Engineer: The target is gluconokinase from Sphingomonadaceae: MSGKIAGHSVAPLAIVVMGVSGSGKSTLGAALAARLDCPFLEGDGFHSAANVAKMREGIALTDADRWPWLDHLGAAMGQAVRQGGVVVAACSALKRAYRERLATATAEPIAFALLDAPLAELARRMGNRPGHYMPPSLLDSQLDTLERPGADEPALTLDSTQGQDRLADAILAWIAQRLAA

The starting minibinder is: MDPNDPSLEGIRRFAREVQREYERHGKSPLLLAVLEQVRALAANYDPKSGLLVRQQFRLRRAIFEAVLRQIRAAQ

Predicted structure:
């Protein structure tokens, strides 16, 4: 695990399930946290009152609006890791700068799991969901914003069309590979 | 037996389980890494750190089961 704790064979870890709206990140994140018997943090719940107001009015958040949100979420993740050793969070984390900000605020080892799929797959999934609708322009905008993690980031990219158990297993097996390194 | 028992006896039993699968599956480097982590958890066991020990045990068991499923699926 990146960021080994000095003098310990224990590897504390914050795991962030990331991706665009509709990718399934919250569902996978909650299931993974349940399997690990650790806290799950829904990133959208950490927005300031000002951000929530902007989103209710249909006003797009700027990067400057996001920094307090990422700091708040990161602080909560870091605290959870220090208390119990592991936390899972769901956060879109679409830009490299957001992932870097979150990692700094967490100040504990962190890994990202991107739930990735092409637009056609996401649109098909959203069209098949009862009671849910996402305009294609919103998906396009989020996919255009997405900066996929580089090889230098502690990140895994997953095919979001796979079953939830298989996705959770892939994350855990990837963590094992990092332990073996 | 409770496979999630995080007592020292439970951790040692888990280490033996991982050892058996490691030997069964061609001495997989991934299973070796898990085994080393479980052995360290037992060696550093502190009953006063119950929540931390329980969560560390659950992480390693979840990792072990995921690795084992991956190995079996490839066979």
């Amino acid at each position: 695990m990146s960021g080994k704790i000095a003098g310990h064979s224990v590897a504390p870890l914050a795991i962030v399930v990331m991706g665009v709206s509709g990718s399934g990140k919250s569902t996978l994140g909650a299931a993974l946290a349940a399997r690990l018997d650790c806290p799950f943090l829904e990133g959208d719940g950490f927005h300031s009152a000002a951000n929530v107001a902007k989103m209710r009015e249909g006003i797009a958040l700027t990067d400057a609006d996001r920094w307090p949100w990422l700091d708040h979420l990161g602080a909560a993740m870091g605290q959870a890791v220090r208390q119990g050793g592991v936390v899972v969070a769901a956060c879109s984390a679409l830009k490299r700068a957001y992932r870097e900000r979150l990692a700094t605020a967490t100040a504990e080892p962190i890994a990202f799991a991107l739930l990735d799929a092409p637009l056609a797959e996401l649109a098909r999934r959203m069209g098949n969901r009862p009671g849910h609708y996402m305009p294609p322009s919103l998906l396009d905008s989020q996919l255009d914003t997405l900066e996929r993690p580089g090889a230098d980031e502690p990140a895994l990219t997953l095919d979001s069309t796979q079953g939830q158990d298989r996705l959770a297993d892939a994350i855990l097996a990837w963590i094992a590979q990092r332990l073996a390194a | 037996m409770d496979p999630n028992d995080p007592s020292l006896e439970g951790i040692r039993r888990f280490a033996r389980e991982v050892q058996r699968e490691y030997e069964r599956h061609g001495k997989s480097p991934l299973l070796l890494a898990v085994l080393e982590q479980v052995r360290a958890l037992a060696a550093n066991y502190d009953p006063k750190s119950g929540l931390l020990v329980r969560q560390q045990f659950r992480l390693r068991r979840a990792i072990f089961e995921a690795v084992l499923r991956q190995i079996r699926a490839a066979q």

Analyst: Every structure and binding outcome here comes from prediction, not measurement.

Engineer: The first round makes Q56V and R58W in the binder's helix 3. Q56 rests on target V10, while R58 forms a salt bridge with target D37 and hydrogen-bonds to the target's R35 backbone. Which way does binding move?

Analyst: Predicted binding deteriorates sharply. V56 has no lasting contact, and W58 trades both polar links for packing against target L36. Losing the charge pair may hurt, but either substitution could be responsible. The starting design remains our template.

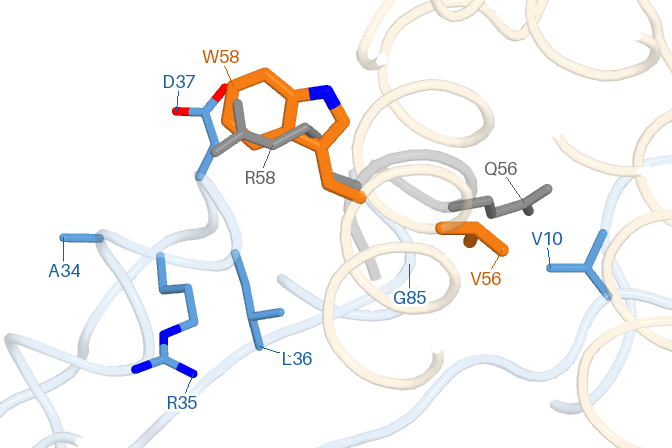
R58W and Q56V, with old side chains gray, new ones orange, and target residues including V10, L36 and D37 blue. The close-ups each come from a single predicted structure, whose polar contacts are dashed; a bond that most other predictions lack is treated as absent in the text.

Engineer: Next are I63V and L68M. I63 lies against target L172 and A176; L68 has no stable contact. Is binding preserved?

Analyst: Yes, essentially preserved in the prediction. V63 keeps both partners and adds target I175, M68 stays uninvolved, and binder Q56 gains a hydrogen bond to the target's A11 backbone. This hydrophobic patch seems to accept a smaller branched residue. Neither substitution is kept.

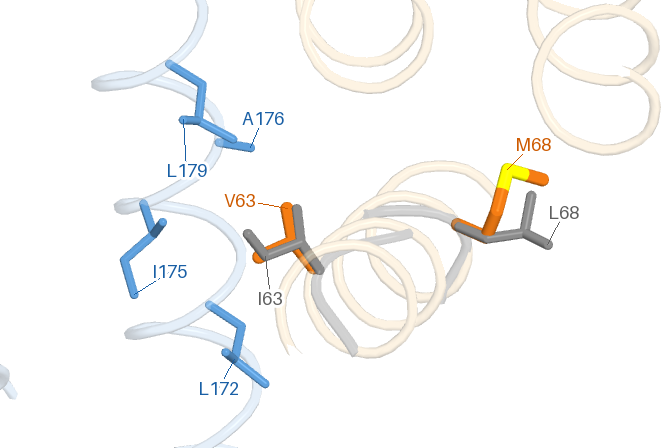
I63V and L68M with target L172, I175 and A176.

Engineer: A40 in helix 2 only grazes target S9, as Q70 does target A173. Do A40E and Q70N make it bind better?

Analyst: No, it is predicted to bind worse, so both are dropped. E40 gains a hydrogen bond to S9, and N70 still grazes A173. The contacts don't explain the decline.

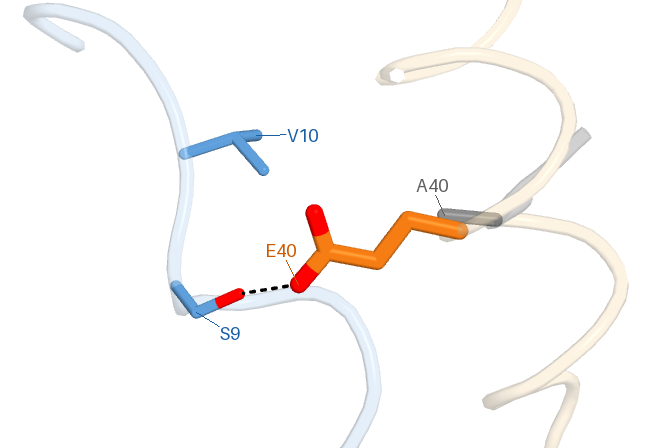
A40E beside target S9 and V10.

Engineer: Q55 hydrogen-bonds to the target's D37 backbone and touches its C38 and G84, while L59 rests on target L36. With Q55N and L59I, does the binder hold on any differently?

Analyst: Not really; the modelled hold is about the same, and the template stays. N55 only brushes G84, and binder R58 loses its hydrogen bond to target R35. However, I59 meets target V10 and V86, and binder V67 settles against target A173, so new hydrophobic packing may offset the lost bonds.

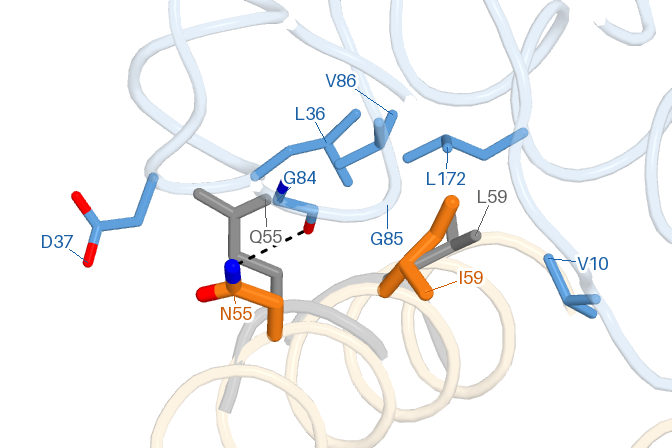
Q55N and L59I among target V10, L36, D37, G84 and V86.

Engineer: Q55R changes that same glutamine, and I63R replaces the isoleucine on target L172 and A176. Would they tighten or loosen the grip?

Analyst: Loosen it greatly, by prediction, and neither is kept. No reliable bound arrangement emerges, so there are no new contacts to read. A long, charged side chain plausibly suits the hydrophobic patch poorly, though R55 may contribute too.

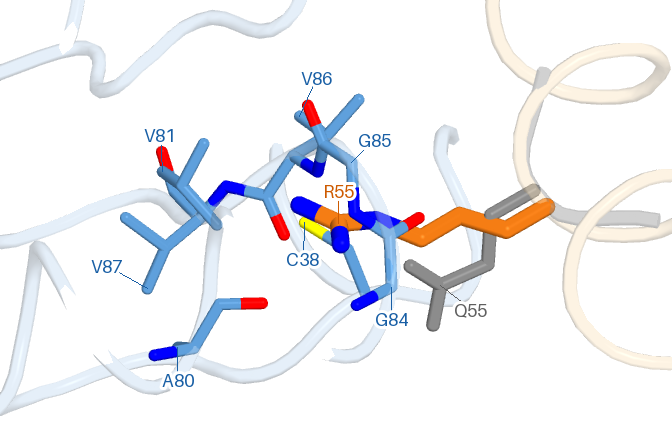
Q55R laid onto the template's pose, near target C38, G84 and V86.

Engineer: L30 sits against target A176 and Q177, and R54 just reaches target D37. Could L30F with R54Q boost affinity?

Analyst: No, the pair is expected to reduce binding and is discarded. F30 keeps Q177 but loses A176, and Q54 remains marginal. The ring may fit less well than leucine. Binder R58 also loses its bond to target R35, but that happens in round four without a net cost.

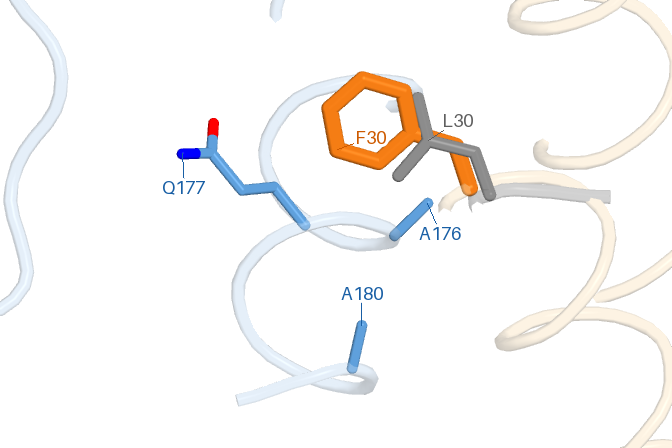
L30F beside target A176, Q177 and A180.

Engineer: A66 nestles against target D169 and L172. In which direction does A66Y alone shift binding?

Analyst: Computed binding deteriorates severely, and the binder can't be placed with confidence. Helix 3 probably approaches the target too closely here to accommodate tyrosine. Alanine stays.

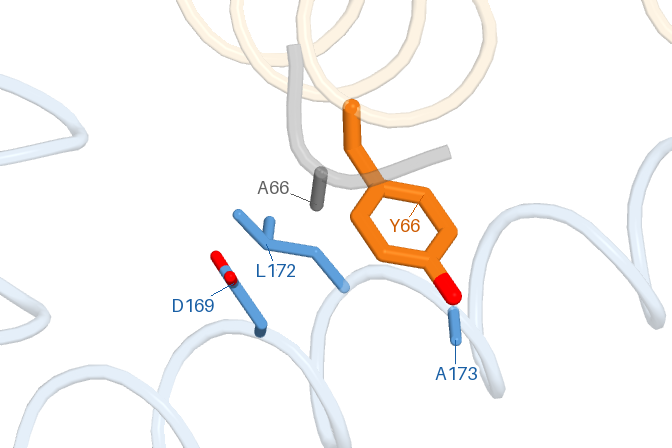
A66Y with target D169, L172 and A173.

Engineer: Now L51P and Q55E. L51 skims target Q83 and G84, and Q55 has its bond to the target's D37 backbone. Does binding survive?

Analyst: No, it's greatly reduced in the prediction, with no trustworthy placement, so the template stands. Proline may disturb helix 3, while glutamate cannot donate a hydrogen bond as glutamine can and brings negative charge near D37. The two effects can't be separated.

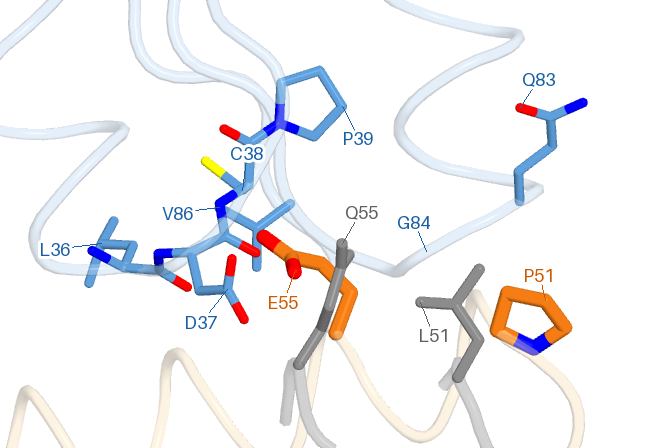
Q55E and L51P laid onto the template's pose, near target D37, Q83 and G84.

Engineer: V67 lightly touches target A173 and A176. R69 forms a salt bridge with target D169, though it lies near the target's positive R35. Do V67F and R69N improve binding?

Analyst: No, predicted binding is far worse, and both are dropped. F67 finds no steady partner, and N69 has only a hydrogen bond to D169. Binder R58 gains target L36, but binder A33 and Q37 leave target L179, and binder I63 leaves target L172. Losses across both helices suggest the whole binder shifts.

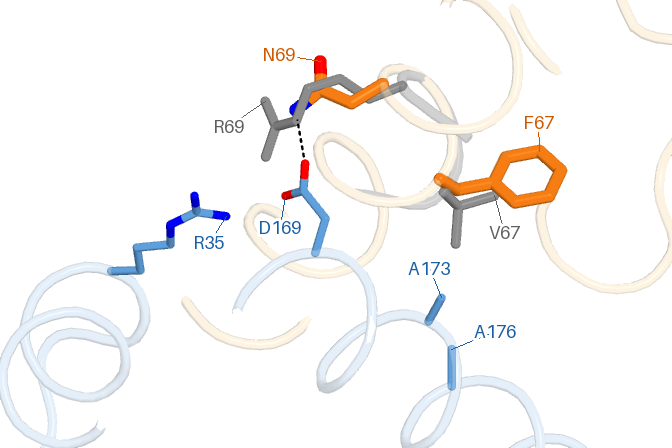
R69N and V67F with target R35, D169, A173 and A176.

Engineer: A33 lies against target L179 and A180, and A62 against target R35 and L172. If we swap in A33M and A62L, does the hold change?

Analyst: Yes, the modelled hold is much weaker, and no convincing complex forms. Both substitutions add bulk where alanine already reaches the target, so crowding at either site is plausible. Both alanines stay.

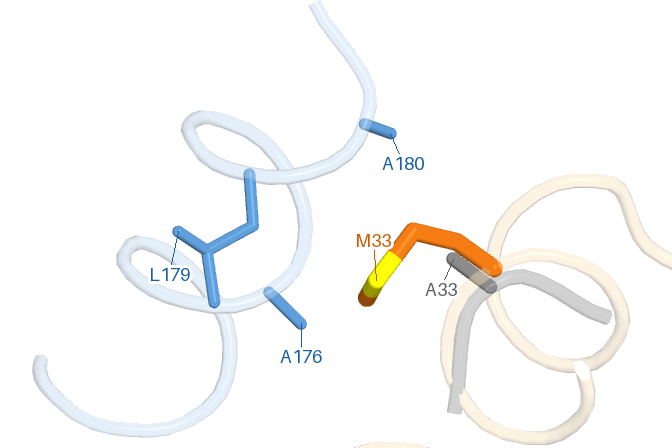
A33M beside target A176, L179 and A180.

Engineer: L30R replaces the leucine on target A176 and Q177, and A62R the alanine on target R35 and L172. Tighter or looser?

Analyst: Much looser, as computed, with no dependable placement, so neither is adopted. R62 could crowd the interface and repel R35. Both larger residues tried at 62 accompany large losses, although neither is tested alone.

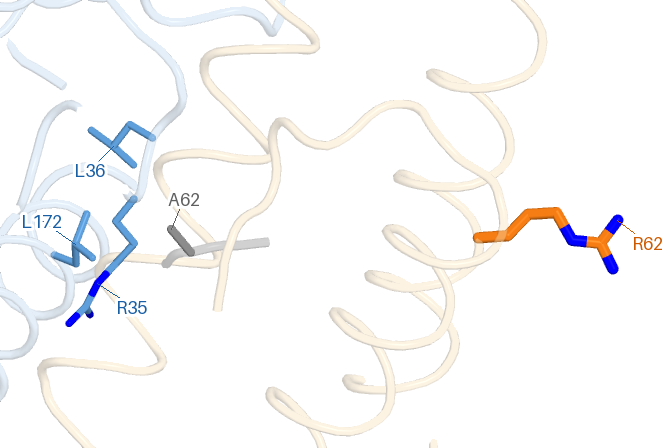
A62R laid onto the template's pose, near target R35, L36 and L172.

Engineer: Binder Q37, in helix 2, leans on target L179. Could Q37H raise affinity?

Analyst: Yes, it is predicted to boost binding, and Q37H joins the template. H37 keeps the L179 contact, while binder R58 gains packing against target L36. The flat ring may cover leucine better than a flexible amide does, though the contacts change too little to establish why.

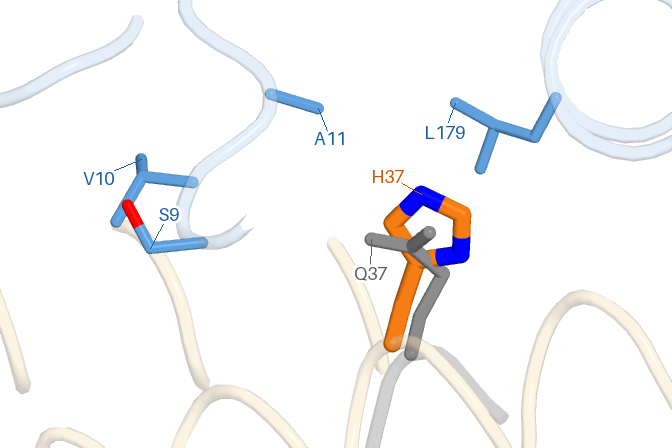
Q37H with target S9, V10, A11 and L179.

Engineer: On that template come N44Q and Q55D. N44 has no regular target partner; Q55 still bonds to the target's D37 backbone and touches its C38 and G84. Which way does binding go?

Analyst: Steeply down in the prediction, so neither is kept. Q44 stays uninvolved, and D55 retains only G84. Binder L52 loses target G84, and binder R58 loses its links to target R35 and L36. Similarly sized asparagine is tolerated at 55 alongside L59I, which points to negative charge near D37 as a likely problem.

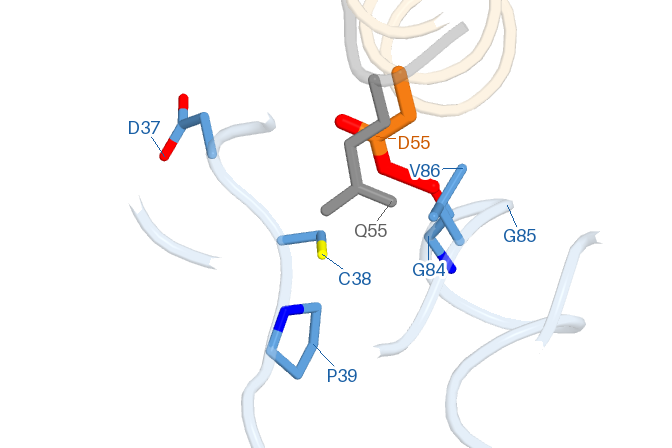
Q55D among target D37, C38 and G84.

Engineer: L52 rests on target G84, while Q56 now only brushes target V10, A11 and the loop from G84 to V86. Is binding preserved with L52I and Q56R?

Analyst: Preserved and improved, by prediction, and both enter the template. I52 covers target G84 and G85. R56 lies against target L13 and G85 and hydrogen-bonds to the G85 backbone. Binder Q55 moves its backbone bond from target D37 to V86 and packs there too. Glycines leave the backbone accessible, which may suit arginine's long reach, but the gain belongs to the pair.

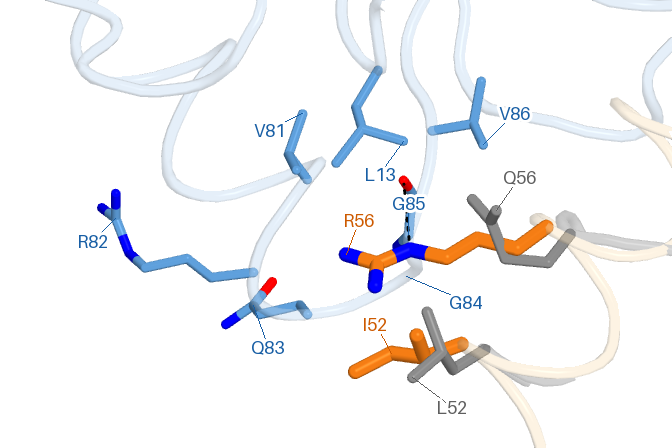
Q56R and L52I with target L13, G84, G85 and V86.

Engineer: In this template L30 touches target Q177, and R60 has no consistent contact. Do L30E and R60F make it bind better?

Analyst: Yes, predicted binding goes up, and both carry forward. E30 lies against target A176 and Q177, and F60 meets target A11. Binder H37 gains a hydrogen bond to the target's S9 backbone, while binder Q55 loses its packing against target V86 but keeps the hydrogen bond. Phenylalanine may supply useful nonpolar contact, and glutamate can pack through its carbon stem, but their contributions aren't separated.

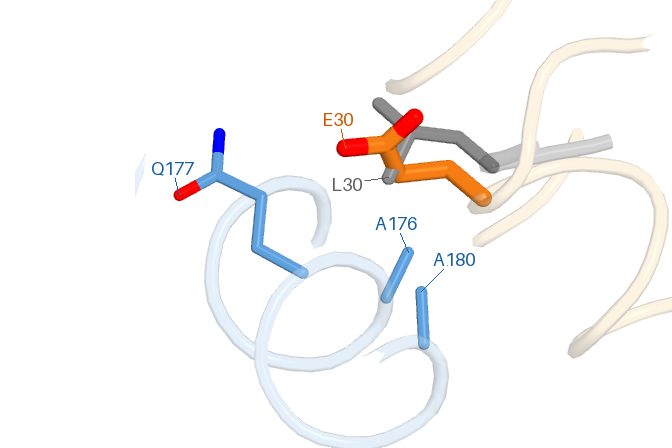
L30E beside target A176, Q177 and A180.

Engineer: Which design is best overall?

Analyst: The one carrying L30E, Q37H, L52I, Q56R and R60F, which has a confidently modelled interface and is predicted to bind far better than the start: MDPNDPSLEGIRRFAREVQREYERHGKSPELLAVLEHVRALAANYDPKSGLIVRQRFRLFRAIFEAVLRQIRAAQ

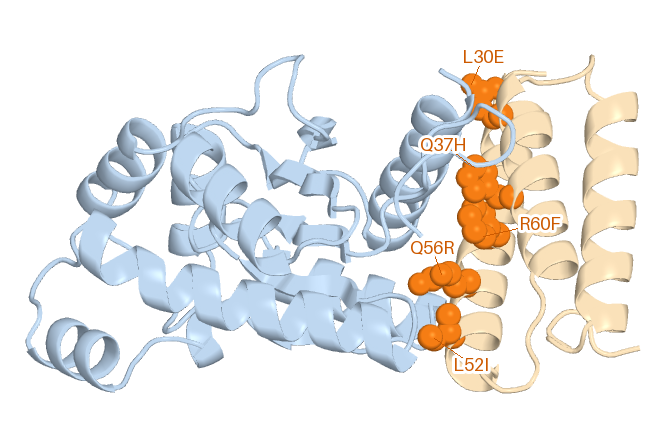
The whole final complex, with the target pale blue, the binder pale orange and the substituted side chains as orange spheres.

Engineer: So what does this target want from a binder?

Analyst: The predictions favor a close-fitting hydrophobic face on helix 3: branched aliphatic residues at 59, against target L36 and V86, and at 63, against target L172, I175 and A176, with alanines at 62 and 66. Arginines at 58 and 69 flank this face and pair with target D37 and D169.

At the target's G84 to V86 loop, they favor a neutral amide at 55, with isoleucine at 52 and arginine at 56 together. On helix 2, alanine at 33 and histidine at 37 meet target L179; that histidine is the only gain isolated to one substitution. Glutamate at 30 and phenylalanine at 60 are favored as a pair.

The clearest thing to avoid is a bulky ring at 66. Less certainly, since the evidence comes from paired substitutions, the predictions disfavor bulk at 33 or 62, charge at 55 or 63, proline at 51, and giving up either salt bridge.